# Fitting a minibinder to a bacterial toxin

This site poses a mixed chemical problem. Its nonpolar side chains and backbone groups lie among arginines and lysines, so a binder must cover greasy surface without leaving buried polar groups unpaired. The target was a toxin from Gammaproteobacteria, and the binder a 93-residue miniprotein.

Target sequence: MAKDKLEWSSEKNDPLKRQRGLCFEDVETAIETGDYIEDLPHPNLDRYPNQRMLIVEIDGYVCAVPYVRNGNTRFLKTIFRSRKLKRLFTK

Starting binder: PSAAAKAGLRALRSFLERMANDPAFTASQKQFIEIMIAIVEGLLYADEDPEDDITPEQLDEILRFSVGDDPDFGSKGLTFDKLKSYVDFIKSN

Modelled complex:
């Protein structure tokens, strides 16, 4: 089975890199190595079957990555990084 | 964030906490509400942790992505119109 292609907007990625040293490439690496924590469906699957939230750990931070699936493509919308997310997804 | 923006963020957090404690929401919905609360707290306490990189625009994004016009959230009082009033205040301050 072919792996999904990851896409994103450079207009979104560039500020993430500049301000935080975060980028969608870090998310891509986590997916490729199997290091993500969760891949959450939207609570309303009937209405939003292609909207999902990837939970990954990058540099010790738990990050939430909303994305939209379109066929074999995952379009990453943004990255939320906060120490507050860690309490929700780790024990 | 400014003092006014922090007051708005605390009000939004309180609203979301009341929603997260409402047993009418499913476990999956509560999980998304908790993510929204974590994002609100990331912005509220951004000046204490420079590695938290949440912006008001990202707050708008997560609330719209999670709640949008979803009738499953809206029928229980959690609507984007309600959330938008908080976000617009926060972005203006």
């Amino acid at each position: 089975m072919a792996k999904d292609k990851l896409e994103w907007s450079s207009e979104k990625n560039d500020p993430l890199k500049r301000q935080r040293g975060l980028c969608f490439e870090d998310v891509e690496t986590a997916i490729e190595t199997g290091d993500y924590i969760e891949d959450l469906p939207h609570p309303n699957l009937d209405r939003y079957p292609n909207q999902r939230m990837l939970i990954v750990e990058i540099d010790g931070y738990v990050c939430a990555v909303p994305y939209v699936r379109n066929g074999n493509t995952r379009f990453l919308k943004t990255i939320f990084r906060s120490r507050k997310l860690k309490r929700l997804f780790t024990k | 964030p400014s003092a006014a923006a922090k007051a708005g963020l605390r009000a939004l957090r309180s609203f979301l906490e009341r929603m997260a404690n409402d047993p009418a929401f499913t476990a999956s919905q509560k999980q998304f509400i908790e993510i929204m609360i974590a994002i609100v707290e990331g912005l509220l306490y951004a000046d204490e942790d420079p590695e938290d990189d949440i912006t008001p625009e990202q707050l708008d994004e997560i609330l719209r992505f999670s709640v949008g016009d979803d009738p499953d959230f809206g029928s229980k009082g959690l609507t984007f119109d309600k959330l938008k009033s908080y976000v617009d205040f926060i972005k203006s301050n």

All structures and outcomes here came from computation, not from measurement. Each round mutated the best binder so far, called the reference, and was compared with it.

## 1. E51V

Binder E51, in a loop, lay against target Y61 and hydrogen-bonded to it, with a backbone hydrogen bond to target R81. The E51V variant was predicted to engage the target about as strongly as the starting binder, which remained the reference. Valine kept only the packing, suggesting that the hydrogen bonds added little in this setting.

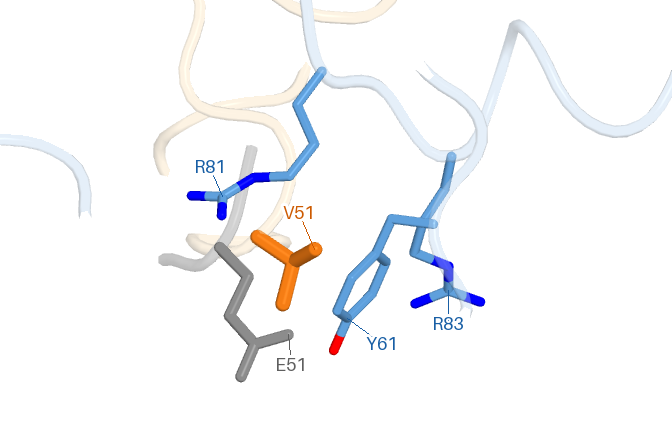
E51V beside target Y61, R81 and R83, with the old side chain gray, the new one orange and target residues blue. The close-ups each come from a single predicted structure, whose polar contacts are dashed; a bond that most other predictions lack is treated as absent in the text.

## 2. F32W

Binder F32, on helix 2, rested on target L40, P41, P43 and M53. Judged against the reference, the F32W variant's modelled hold was firmer, and it became the reference. Tryptophan left target L40 but added H42, R52 and a hydrogen bond to the P41 backbone. The indole probably helped by combining a broader face with an NH donor.

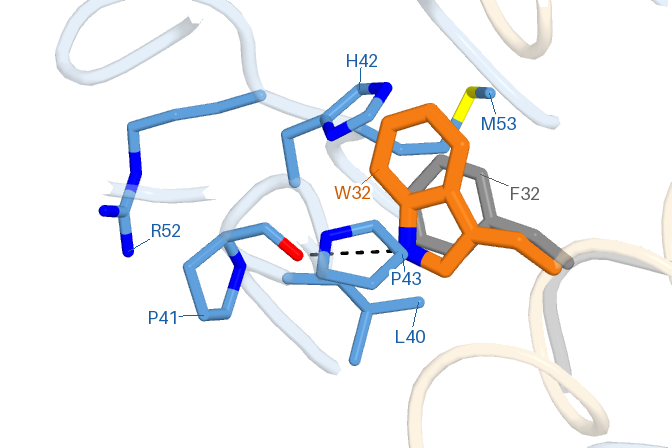
F32W among target L40, P41, H42, P43, R52 and M53.

## 3. A38Q

Binder A38, on helix 2, sat against target K84 and L85. Taken alone, A38Q was predicted to bind less tightly than the reference and was dropped. Glutamine touched target K84 and L88 but not L85, perhaps because it was too long to nestle against that helix.

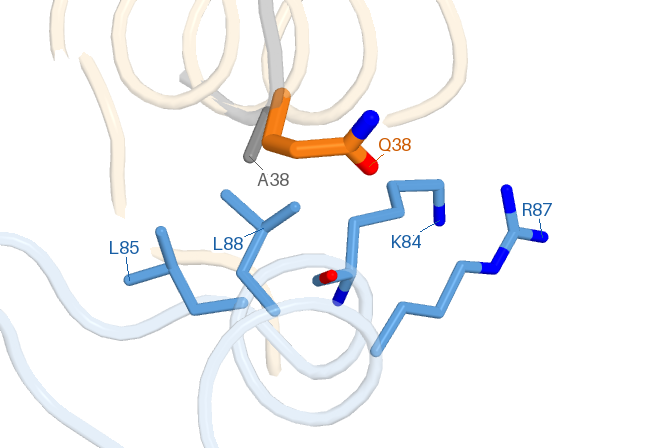
A38Q near target K84, L85, R87 and L88.

## 4. G68Y

Binder G68, in a loop, only grazed target Y48. The prediction was that G68Y would compromise binding, so glycine stayed. The new residue made a backbone hydrogen bond to target Y48, while neighboring binder D69 rearranged its hydrogen bonds. The loop may have depended on glycine's flexibility.

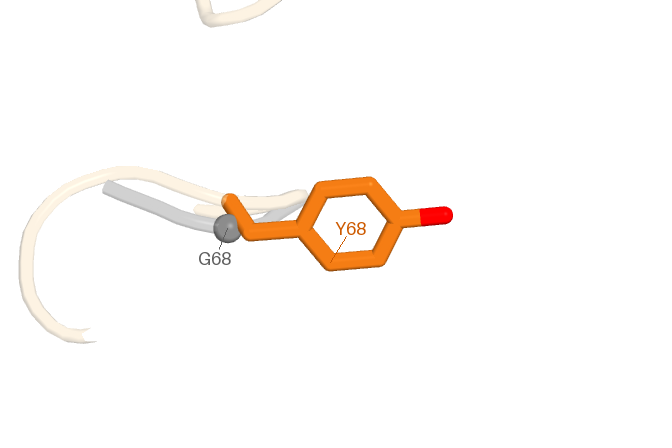
G68Y, with no target residue near enough to be drawn.

## 5. S28A, I39A and T55D

On binder helix 2, S28 touched target P43 and I39 touched target F80, while loop residue T55 brushed target R20. What followed from mutating all three was a predicted enhancement of binding, giving a new reference. Both alanines kept their partners, and D55 formed a salt bridge with target R20. That charge pair was a plausible cause, although no mutation was tested alone.

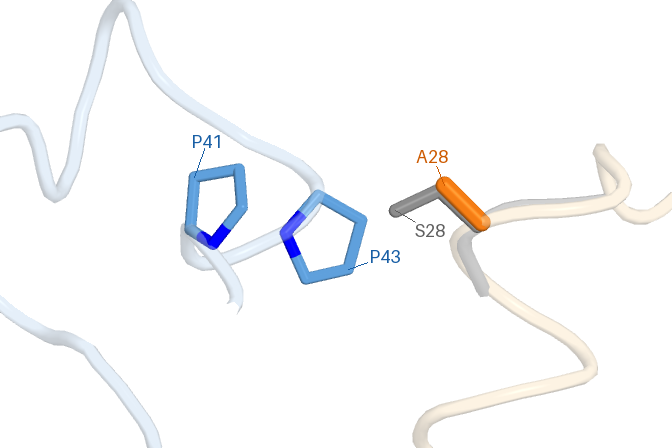
S28A beside target P41 and P43.

## 6. A39G, G42E and D72F

On binder helix 2, A39 contacted target F80 and G42 skimmed target R81 and S82. On helix 4, D72 hydrogen-bonded to target N44. The triple variant was predicted to engage the target far less strongly and was discarded. E42 hydrogen-bonded to target S82, but G39 scarcely reached F80, and F72 had no steady partner. Glycine may also have destabilized the helix, though the effects could not be separated.

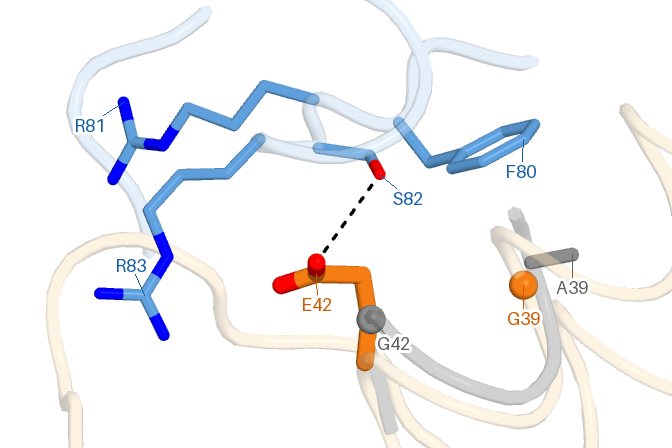
G42E and A39G near target F80, R81, S82 and R83.

## 7. G42A

Binder G42 lay at the fringe of target R81 and S82. With G42A, the computed hold was neither firmer nor looser, and the reference stood. Alanine only grazed those residues and target F80, so its methyl group apparently buried little.

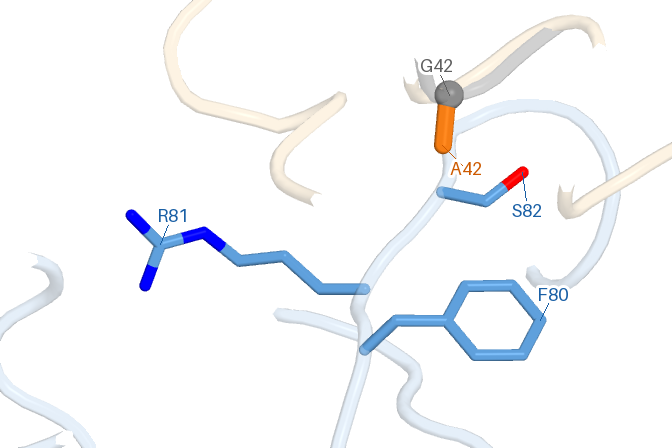
G42A near target F80, R81 and S82.

## 8. Q31L

Binder Q31, on helix 2, leaned on target L40 and F89. By itself, Q31L was expected to bind about as tightly as the reference and was not adopted. Leucine met the same partners, suggesting that glutamine already covered this nonpolar patch adequately.

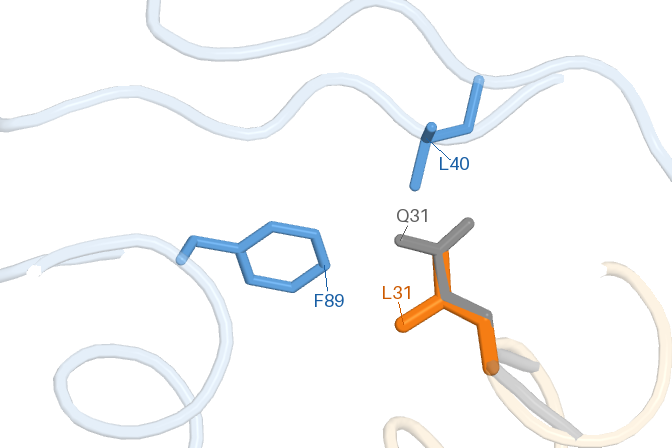
Q31L beside target L40 and F89.

## 9. I54A

Binder I54, in a loop, lay against target F80. The prediction was that I54A would improve binding, and it was carried forward. Alanine hardly reached target R20 and F80, while binder I62 gained contact with target P66. A smaller residue may have let its neighbors settle, but the contacts did not clearly explain the gain.

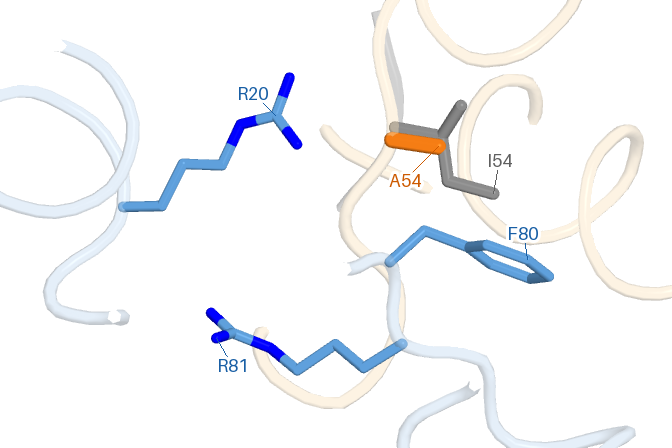
I54A near target R20, F80 and R81.

## 10. A38Q, D52W and A54E

Binder A38 touched target K84 and L85, with a backbone hydrogen bond to S82. In the binder loop, D52 salt-bridged target R83 and bonded to its backbone, while A54 grazed target R20 and F80. What followed from these mutations was a large predicted impairment, and none was kept.

Q38 reached target F80 and E54 paired with target R20, but W52 only rested against target S82 and R83. Binder E34 also lost its salt bridge to target K84. Crowding at position 38 and lost charge pairs may both have contributed.

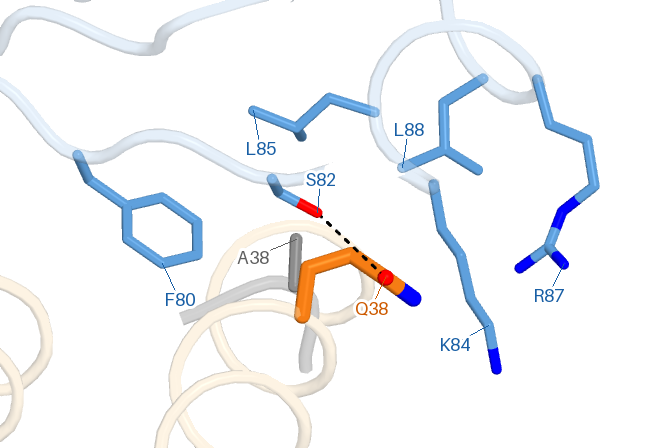
A38Q among target F80, S82, K84, L85, R87 and L88.

## 11. D72I

Binder D72 hydrogen-bonded to target N44. The D72I variant engaged the target less strongly in the prediction, so aspartate stayed. Like phenylalanine earlier, isoleucine found no lasting contact, which suggested that this position needed a polar partner for the target's amide.

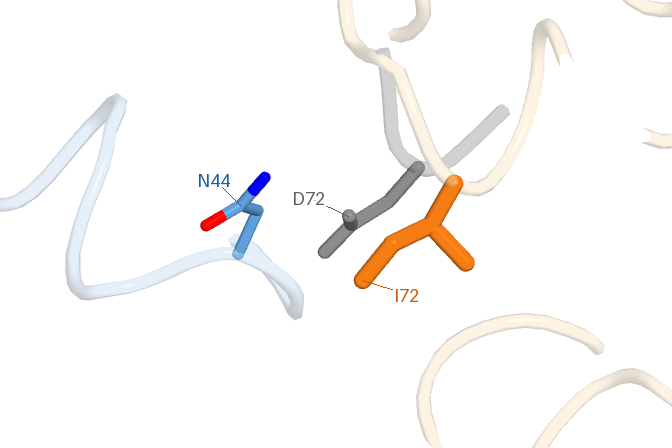
D72I near target N44.

## 12. A38Y

Binder A38 sat close to target S82, K84 and L85. Against the reference, the A38Y variant's modelled hold was far looser, and it was set aside. Tyrosine spread over target F80, K84, L85 and L88, but the backbone bond to S82 vanished, and binder E34 and I37 lost target K84. As with glutamine, bulk probably disturbed a close fit between helices.

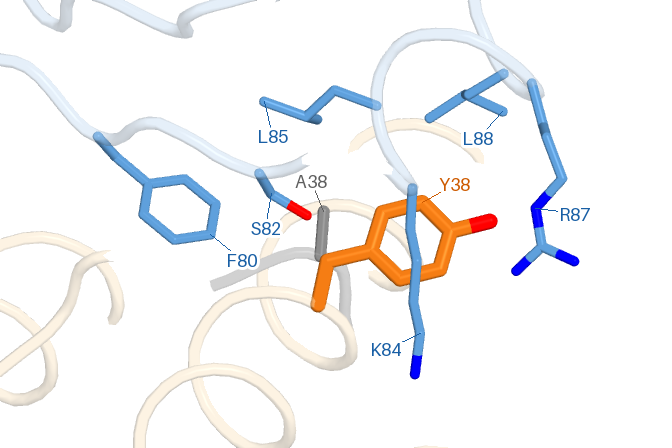
A38Y among target F80, S82, K84, L85, R87 and L88.

## 13. W32Y, E51T and F65Q

Binder W32 covered target P41 to P43, R52 and M53. Binder E51 now touched target Y61, S82 and R83 and salt-bridged K86. On binder helix 3, F65 lay across target Q51, R52, M53, P66 and Y67. Taken together, the mutations were predicted to loosen binding and were dropped.

Y32 kept the hydrogen bond to target P41 but lost R52, T51 lost the salt bridge, and Q65 traded most of its packing for hydrogen bonds. Any of these could have been costly.

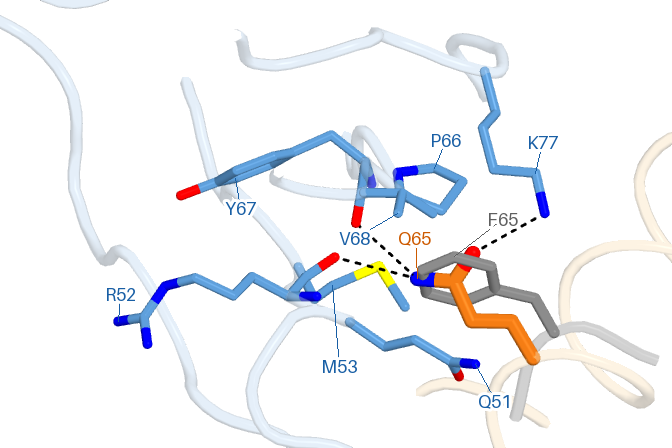
F65Q among target Q51, R52, M53, P66, Y67, V68 and K77.

## 14. E51I

Binder E51 paired with target K86, touched Y61 and R83, and bonded backbone to backbone with S82. E51I was expected to compromise binding, so glutamate stayed. Isoleucine merely lay against target Y61 and R81. Valine had been tolerated in round 1, possibly because that reference had no K86 salt bridge to lose.

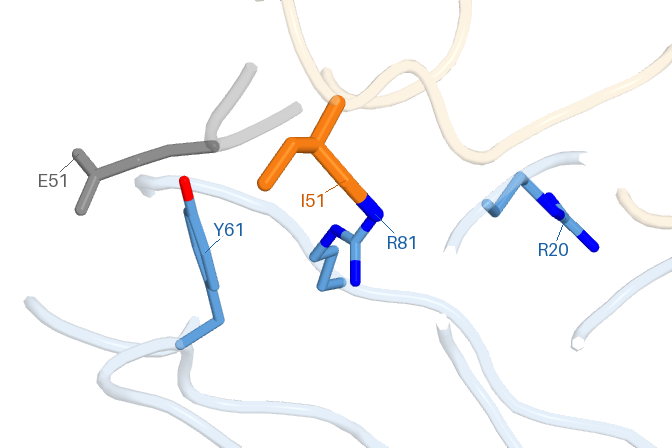
E51I near target R20, Y61 and R81, with the old binder laid onto the new pose.

## 15. F65L

Binder F65 spanned target strand residues Q51 to M53, P66 and Y67. What followed from F65L was a predicted impairment, leaving the reference unchanged. Leucine retained only target P66, probably lacking the ring's reach and flat face.

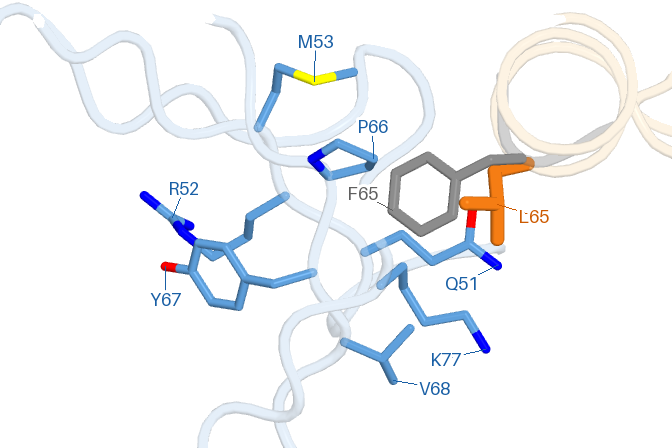
F65L among target Q51, R52, M53, P66, Y67, V68 and K77.

## 16. F65Y

Besides covering those strands, binder F65 made a backbone hydrogen bond to target Q51. The F65Y variant was computed to engage the target less strongly and was not kept. Tyrosine lost that bond, touched target Q51, M53, P66 and K77, and hydrogen-bonded to the R52 and Y67 backbones. Those bonds may not have repaid the cost of stripping water from its hydroxyl.

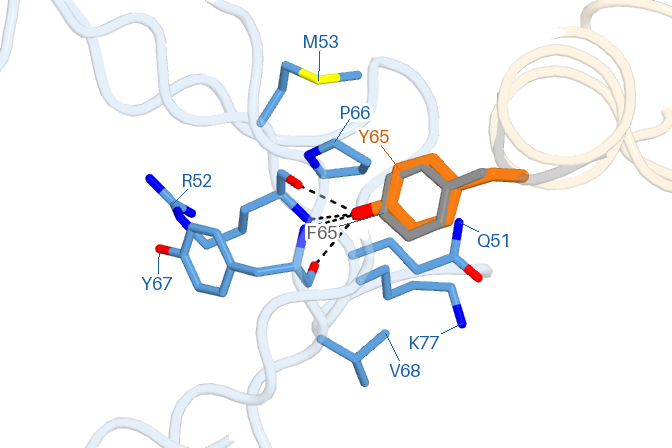
F65Y among target Q51, R52, M53, P66, Y67, V68 and K77.

## 17. A54E, D55Q and D70T

In the binder's loops, A54 grazed target R20 and F80, D55 salt-bridged target R20, and D70 hydrogen-bonded to target N44 and Y48. The triple variant's predicted hold was far looser, and the reference stood. E54 touched target F80, while Q55 and T70 switched to hydrogen bonds with target Q19 and R47, respectively. Binder D69 also lost its salt bridge to target R47. Disrupted polar networks were a likely cause, though no single mutation could be blamed.

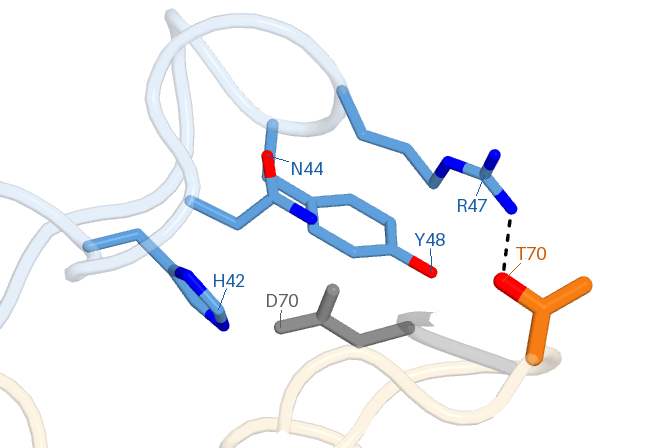
D70T near target H42, N44, R47 and Y48.

## What this target wants from a binder

The best design was the reference from round 9, carrying S28A, F32W, I39A, I54A and T55D. It was predicted to bind far better than the starting binder, with a confidently modelled interface.

Final binder: PSAAAKAGLRALRSFLERMANDPAFTAAQKQWIEIMIAAVEGLLYADEDPEDDADPEQLDEILRFSVGDDPDFGSKGLTFDKLKSYVDFIKSN

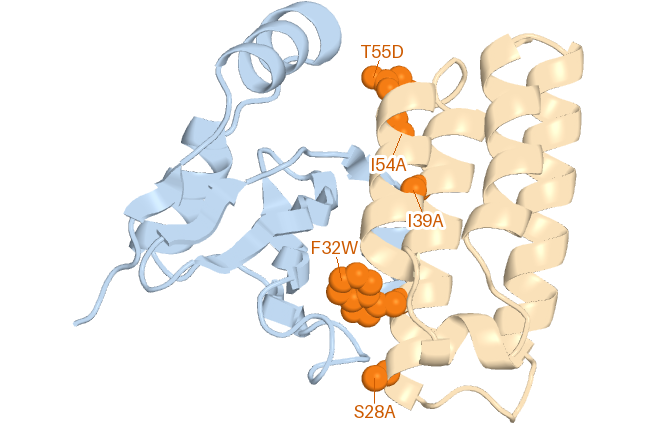
The final complex, with the target pale blue, the binder pale orange and side chains that differ from the start as orange spheres.

The predictions favored two aromatic anchors on the binder: tryptophan at 32, which covered the surface around target P43 and bonded to the backbone there, and phenylalanine at 65, which spanned the target's strands. Smaller or more polar residues at 65 fared worse. Alanine suited position 38, against the target helix, and outranked isoleucine at 54, while positions 31 and 42 tolerated the single mutations tried.

Around these anchors, the predictions favored acidic binder residues: E51 facing target K86, D72 facing target N44 and, on evidence from combined mutations only, D52, D55 and D70 facing target R83, R20 and N44, respectively. They argued against bulk at 38, tyrosine in place of the loop glycine at 68, and nonpolar replacements for carboxylates paired with the target's basic side chains or with its N44.